# Mutating a nanobody against an acyl-CoA thioesterase

A tryptophan on a helix, with acidic side chains on one side and hydrophobic ones on the other, marked the site on this Nonomuraea acyl-CoA thioesterase. Every structure and every shift in binding described here came from computation, not from measurement.

Target sequence: MVRFADIDSQGHVNNVRFLDYLEDARWGMLHVDPFKAGEVPFKGLVVSRHEIDYRRPLGYRAEPVRVETWVTEIRPVRFTLSYEIRDDEGLYVTAASVLVAYDVEREAPRRLTPDELAYLKRFA

Starting nanobody: QVQLQESGGGLVQPGGSLRLSCAASGFTSDDYVMGWFRQAPGKEREFVAASSWSSGIPNYADSVKGRFTISTDNAKNTVYLQMNSLNSGDTAVYYCAALVRERFSERAPSAEVYWGQGTQVTVSS

Computed backbone of the complex, before any changes:
């Protein structure tokens, strides 16, 4: 969804605010969806890199845009999510994020668990 | 500590309605998802419905779509489950649950799931 607070002085969504949309999408994918399935949500993930291409300006509107997210690479301690922000009229943003599995108490990378790997493969 | 208290369960005839309530307290974050789950005798616990407290696009299990409605009262920190057109397959203990988004660091968010005690719903003729 697009909020008035997201809009810059030219009437378009501020480029930085697209990162918030990506974060909300991966919260849904990695935490909310497992919760609804009765599975354990992911814990201890760190974003190490974002890549974002701004294709078209997105103006204020009542209708939400769609954030589509899938898994493009899986490694023992990290994985890549790819995103598109779009509607039926066009593609506004393409993006990718590298996420590293992380042990919060040790403050260090950890291996993805077998359950986490199986979950991620469902979206590849 | 997050605490969840369900109420509103009971005995109802097929085709009838009930409204469950879940009073929530102890949240330290504004970003959480409230959910309802249920467990019938001899079965695994299953998802029923979920909605975000602060902004809700509800999600429902296919088995309850069109019959159940989740809603919230932000002023009372309460989530409701309106259950209509009940049938015997809805007999179960219903649990309120909360998925809390802990933003300890933007780089390493964590999540905790909290559960209520459960309230019995029985549909029998």
């Amino acid at each position: 969804m697009v909020r008035f607070a997201d809009i810059d002085s030219q009437g378009h969504v501020n480029n930085v605010r697209f990162l918030d949309y990506l974060e909300d999408a991966r919260w849904g994918m990695l935490h909310v969806d497992p919760f609804k399935a009765g599975e354990v949500p992911f814990k201890g993930l760190v974003v190490s890199r974002h890549e974002i291409d701004y294709r078209r300006p997105l103006g204020y509107r009542a209708e939400p845009v769609r954030v589509e997210t899938w898994v493009t690479e899986i490694r023992p301690v990290r994985f890549t999510l790819s995103y598109e922000i779009r509607d039926d009229e066009g593609l506004y943003v393409t993006a990718a994020s590298v996420l590293v599995a992380y042990d919060v108490e040790r403050e260090a990378p950890r291996r993805l668990t077998p359950d986490e790997l199986a979950y991620l493969k469902r979206f590849a | 500590q997050v605490q969840l208290q369900e109420s509103g369960g009971g005995l109802v005839q097929p085709g009838g309605s009930l409204r469950l309530s879940c009073a929530a307290s102890g949240f330290t974050s504004d970003d959480y998802v409230m959910g309802w789950f249920r467990q019938a005798p001899g079965k695994e616990r299953e998802f029923v419905a979920a909605s975000s407290w602060s902004s809700g696009i509800p999600n429902y299990a296919d088995s309850v779509k069109g019959r159940f409605t989740i809603s919230t009262d932000n002023a009372k920190n309460t989530v409701y489950l309106q259950m209509n057109s009940l049938n015997s397959g809805d007999t179960a203990v219903y649990y309120c649950a909360a998925l809390v988004r802990e933003r300890f660091s933007e780089r390493a968010p964590s999540a905790e799931v909290y559960w209520g005690q459960g309230t019995q719903v029985t549909v029998s003729s």

Each step mutated the template, meaning the best design up to that point. Numbering runs sequentially along each chain rather than following an antibody scheme, and all mutations belong to the nanobody.

Step 1. V33I+A108L+E112D changed V33 in CDR1, which grazed target W27, V32 and F35, and two CDR3 residues: A108, resting on target V46, and E112, with no regular partner. Predicted binding stayed put, and the template was kept. I33 packed against target V32 and F35, L108 reached target Y102 as well as V46, and binder R103 added a salt bridge to target D24. Extra contacts alone did not make a better design.

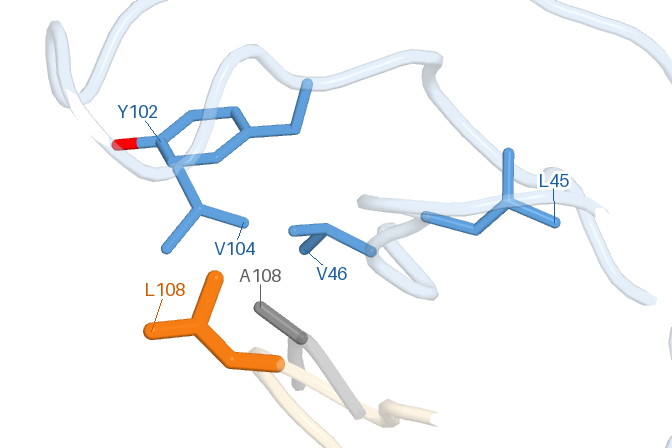
A108L is shown with the old side chain in gray, the new one in orange, and target L45, V46, Y102 and V104 in blue. In every panel, a dashed line is a polar contact in that particular model; a bond that most other predictions lack is treated as absent in the text.

Step 2. R101P replaced a CDR3 arginine that formed salt bridges with target E23 and D24 and lay against W27. The prediction: no change in binding, so the template stood. Proline lost the salt bridges but still met target W27, suggesting that the charge here contributed little. Exposed ion pairs often barely repay the cost of shedding water.

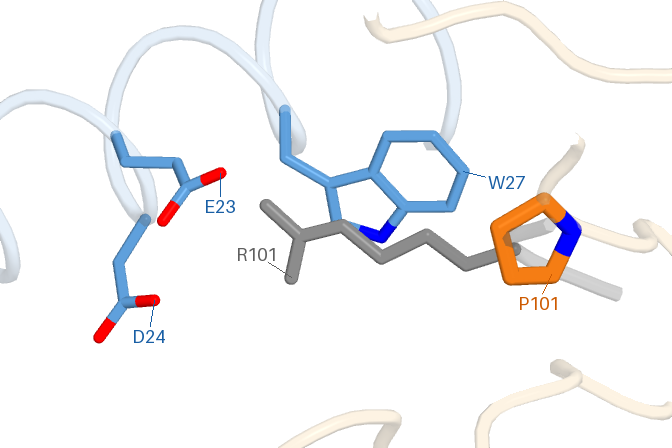
R101P is shown beside target E23, D24 and W27.

Step 3. V33I alone lengthened the CDR1 valine that brushed target W27, V32 and F35. Versus the template, the variant was predicted to be an equally good binder, and it was not adopted. I33 sat more firmly on target V32 and F35, but one added carbon apparently buried too little surface to matter.

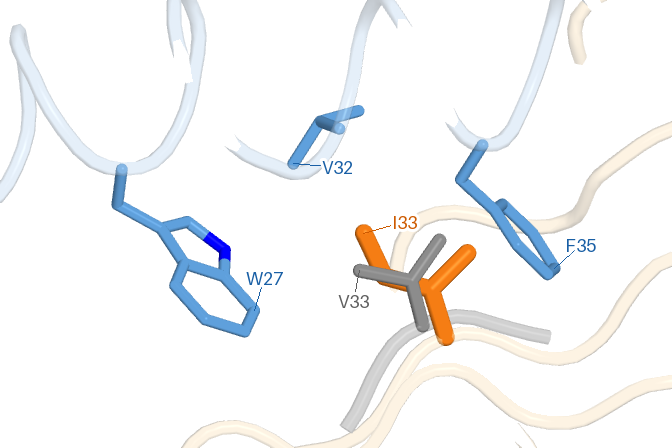
V33I is drawn with target W27, V32 and F35.

Step 4. V33T+G35R+L99Y altered V33 and G35 in CDR1, both lightly touching target F35, and L99 in CDR3, which nestled among target W27, H31, V32 and F35. In summary, it was a large predicted setback. No reliable pose emerged. Tyrosine or arginine may have crowded this mostly hydrophobic patch, and threonine added polarity, but their effects could not be separated.

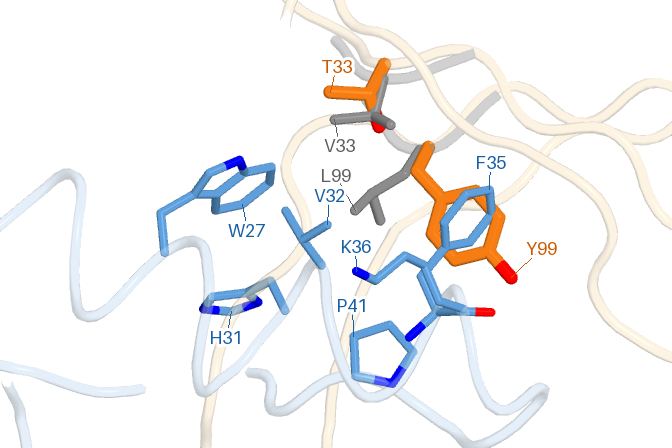
L99Y and V33T are laid onto the earlier design's pose, with target W27, H31, V32, F35, K36 and P41.

Step 5. S55Y put an aromatic ring on a CDR2 position that had no lasting contact with the target. Computed binding held level, and serine stayed. Y55 reached target D24, but a charged carboxylate probably offered the ring little useful surface to cover.

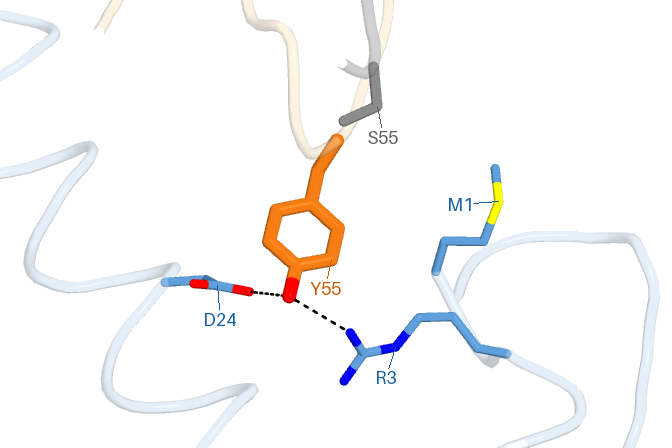
S55Y appears with target M1, R3 and D24.

Step 6. V33I+A108M+S110T again extended the valine near target V32 and F35, and in CDR3 changed A108, on target V46, and S110, which had no steady partner. The prediction: a better binder, which became the template. I33 packed against target V32 and F35, T110 settled on L45 in a target strand, and M108 only skimmed target L45 and V46. Binder R101 and R103 gained contacts with target D24, while binder V113 left target F35. Since V33I alone had been neutral, the gain probably required one or both CDR3 mutations. Threonine's extra methyl group would suit a leucine neighbor.

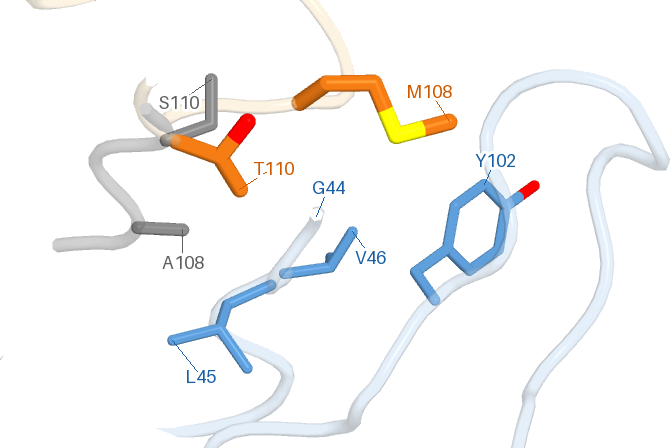
S110T and A108M are shown with target G44, L45, V46 and Y102, with the earlier binder laid onto the variant's pose.

Step 7. I33Y+G35T+T110W enlarged three residues: I33 on target V32 and F35, G35 just within reach of target F35, and T110 on target L45. Versus the template, this variant was predicted to be the weaker binder. The pose moved, with Y33 on target V32 and K36, T35 on target F35, and W110 on target V104 instead of L45. The combined bulk may have displaced the nanobody, at a cost that new hydrogen bonds from binder R107 to the backbone of target V47 did not offset.

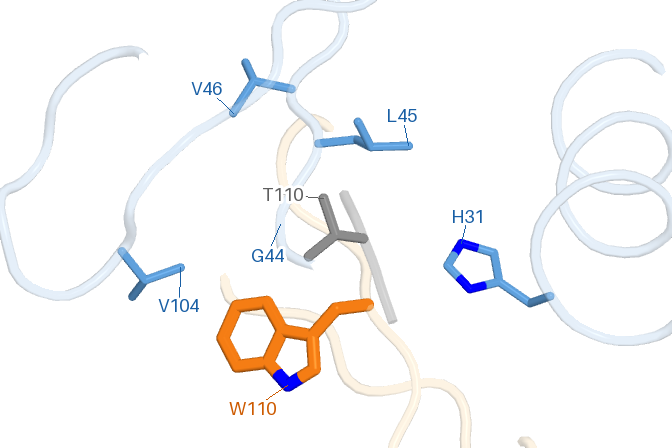
T110W is drawn with target H31, G44, L45, V46 and V104.

Step 8. G56A+L99Q+R101G changed G56 in CDR2, which had no stable contact, L99 in the patch around target W27, and R101, which engaged target E23, D24 and W27. The computed result was a severe setback, and the complex could not be modelled with confidence. Position 101 had tolerated proline, so suspicion fell on a polar glutamine in leucine's hydrophobic seat, although glycine could also have loosened CDR3.

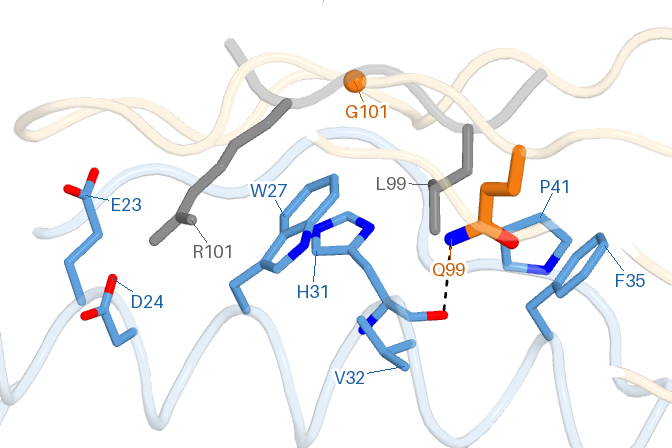
L99Q and R101G appear with target E23, D24, W27, H31, V32, F35 and P41.

Step 9. L99F+R103G+P109W replaced three CDR3 residues: L99 on the target's helical patch, R103, salt-bridged to target E23 and D24, and P109, which grazed target L45 and V46. Predicted binding went down sharply, leaving no trustworthy pose. All three variants lacking L99 had fared this way, hinting that leucine's shape mattered as well as its hydrophobicity. Each carried other mutations, however, so this remained an inference.

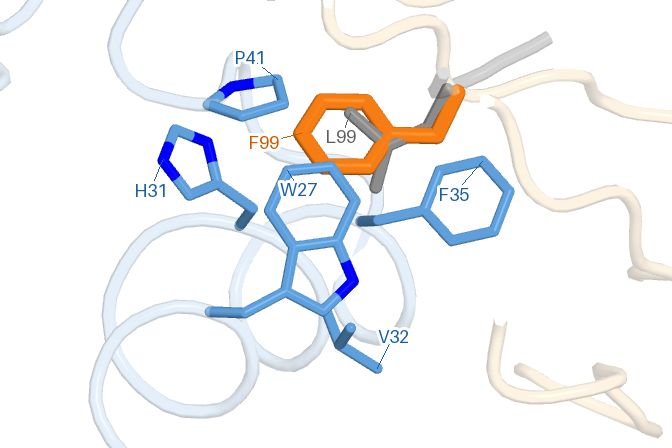
L99F is shown among target W27, H31, V32, F35 and P41.

Step 10. I57T+A97G+V113S trimmed I57 in CDR2, which brushed target K36, and A97 and V113 in CDR3, which rested on target F35 and P41 respectively. The prediction: a worse binder. T57 had no steady contact, G97 and S113 only just reached their partners, and the pose shifted, taking binder I33 off target V32. Removing nonpolar carbon from the rim of the patch probably loosened the fit.

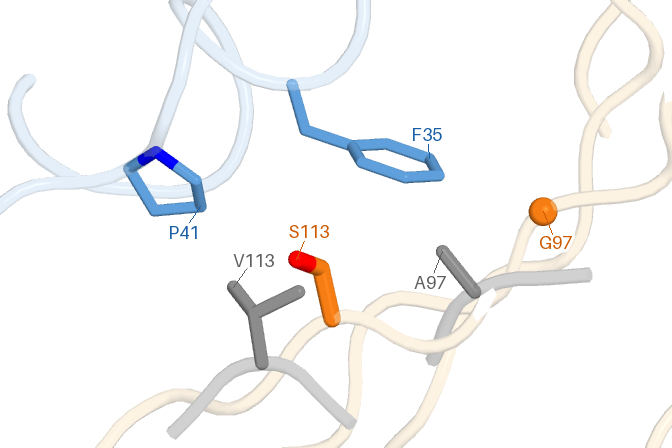
V113S and A97G are drawn with target F35 and P41.

Step 11. M34I+V100L+M108W changed three residues with glancing contacts: M34 in CDR1 near target F35, and, in CDR3, V100 near target W27 and M108 near target L45 and V46. Versus the template, the variant was expected to bind more weakly. I34 lost touch and L100 gained nothing. W108 lay on target V104 and E107, while binder T110 came off target L45, so the large ring may have drawn the loop away from the strand.

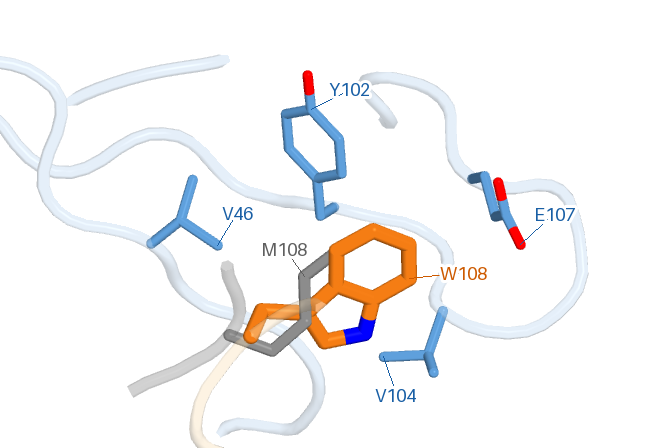
M108W appears with target V46, Y102, V104 and E107.

Step 12. P109V replaced only the CDR3 proline that skimmed target L45 and V46. In summary, it was a predicted improvement, and it became the template. V109 formed a backbone-to-backbone hydrogen bond with target L45. Proline has no amide hydrogen and restricts the backbone, so replacing it plausibly let the loop pair with the strand. The pose shifted too: binder F37, L99 and F104 gained packing on target K36, P41 and V104 respectively. The losses included binder R101's salt bridge to target E23 and binder I33's packing on target F35.

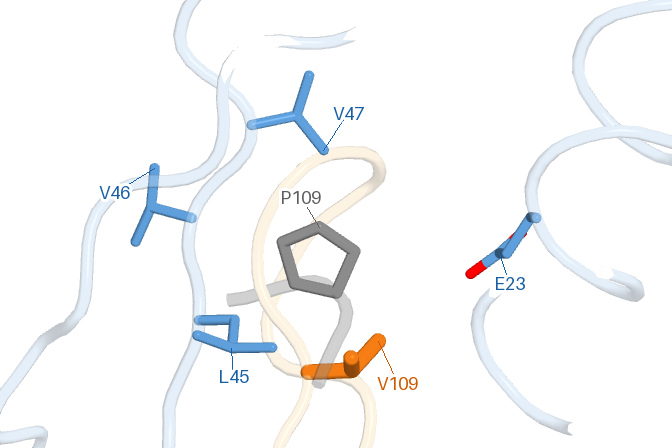
P109V is shown beside target E23, L45, V46 and V47.

Step 13. I57A+P58L+R103L changed two CDR2 residues with no regular contact in this template, along with R103, which paired with target E23. Modelled binding went down. None of the new residues held on to the target, and binder N59 lost its hydrogen bond to target K36. Losing that bond or R103's salt bridge could explain the drop, even though binder R101 took over the pairing with E23.

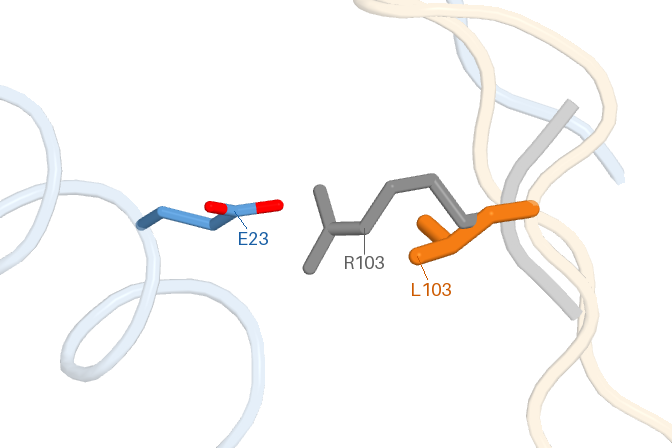
R103L is drawn with target E23.

Step 14. S29T added a methyl group to a CDR1 serine that lay clear of the target. The prediction: no change in binding, and the template was retained. T29 also made no steady contact, the likely reason it had no effect.

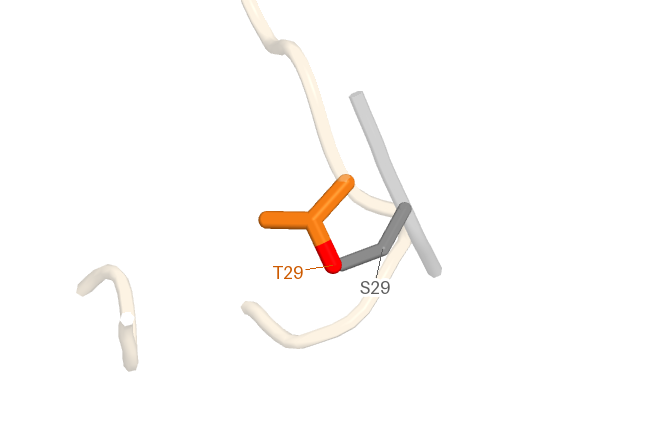
S29T is shown with no target residue close enough to draw.

Step 15. S29T+M34I+F104L changed two CDR1 residues that did not engage the target, plus F104 in CDR3, which leaned on target V104. Versus the template, the variant was predicted to be the stronger binder, and it was adopted. T29 and I34 stayed out of contact, L104 still met target V104, and binder R107 lost its packing on target V47. These contacts did not explain the gain. S29T alone had been neutral, which pointed toward M34I, F104L or the combination.

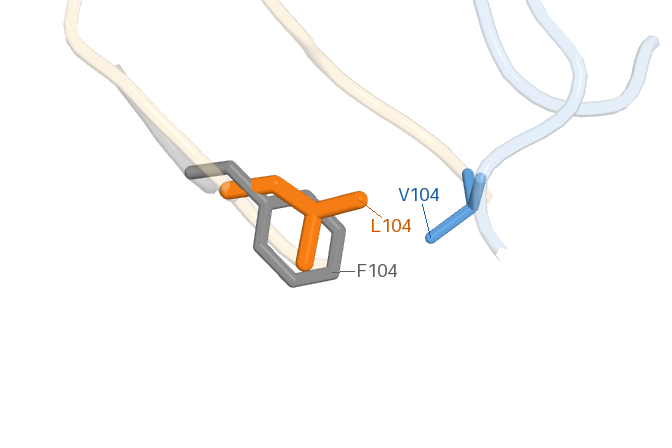
F104L appears beside target V104.

The best design overall came from step 15 and carried S29T+V33I+M34I+F104L+A108M+P109V+S110T. It was predicted to bind far better than the starting nanobody, and its interface was modelled with moderate confidence.

Final nanobody: QVQLQESGGGLVQPGGSLRLSCAASGFTTDDYIIGWFRQAPGKEREFVAASSWSSGIPNYADSVKGRFTISTDNAKNTVYLQMNSLNSGDTAVYYCAALVRERLSERMVTAEVYWGQGTQVTVSS

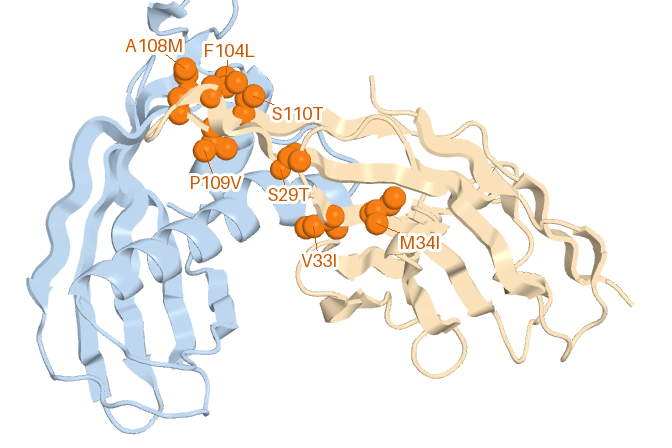
The whole final complex is shown with the target in pale blue, the binder in pale orange, and side chains that differ from the start as orange spheres.

For this target, the predictions favored a close hydrophobic fit to the helical patch. Binder L99 sat at its center, against target W27, H31, V32, F35 and P41, supported by binder I33, F37, A97, A111 and V113. They also favored running CDR3 along the target strand, with the backbones of binder R107 and V109 bonded to target V47 and L45, and binder T110 bonded to the backbone of target G44. Valine in place of proline at 109 was the only gain traced to a single mutation. Medium-sized nonpolar side chains completed this side, with binder L104 on target V104 and binder M108 on target V46 and Y102.

At the polar edges, the favored design kept binder R103 paired with target E23 and binder N59 bonded to target K36, whereas the charge at binder position 101 appeared dispensable. Judging from combined mutations only, the predictions argued against replacing L99 or R103, shrinking A97 and V113, or placing large aromatic rings at binder positions 33 and 108 to 110.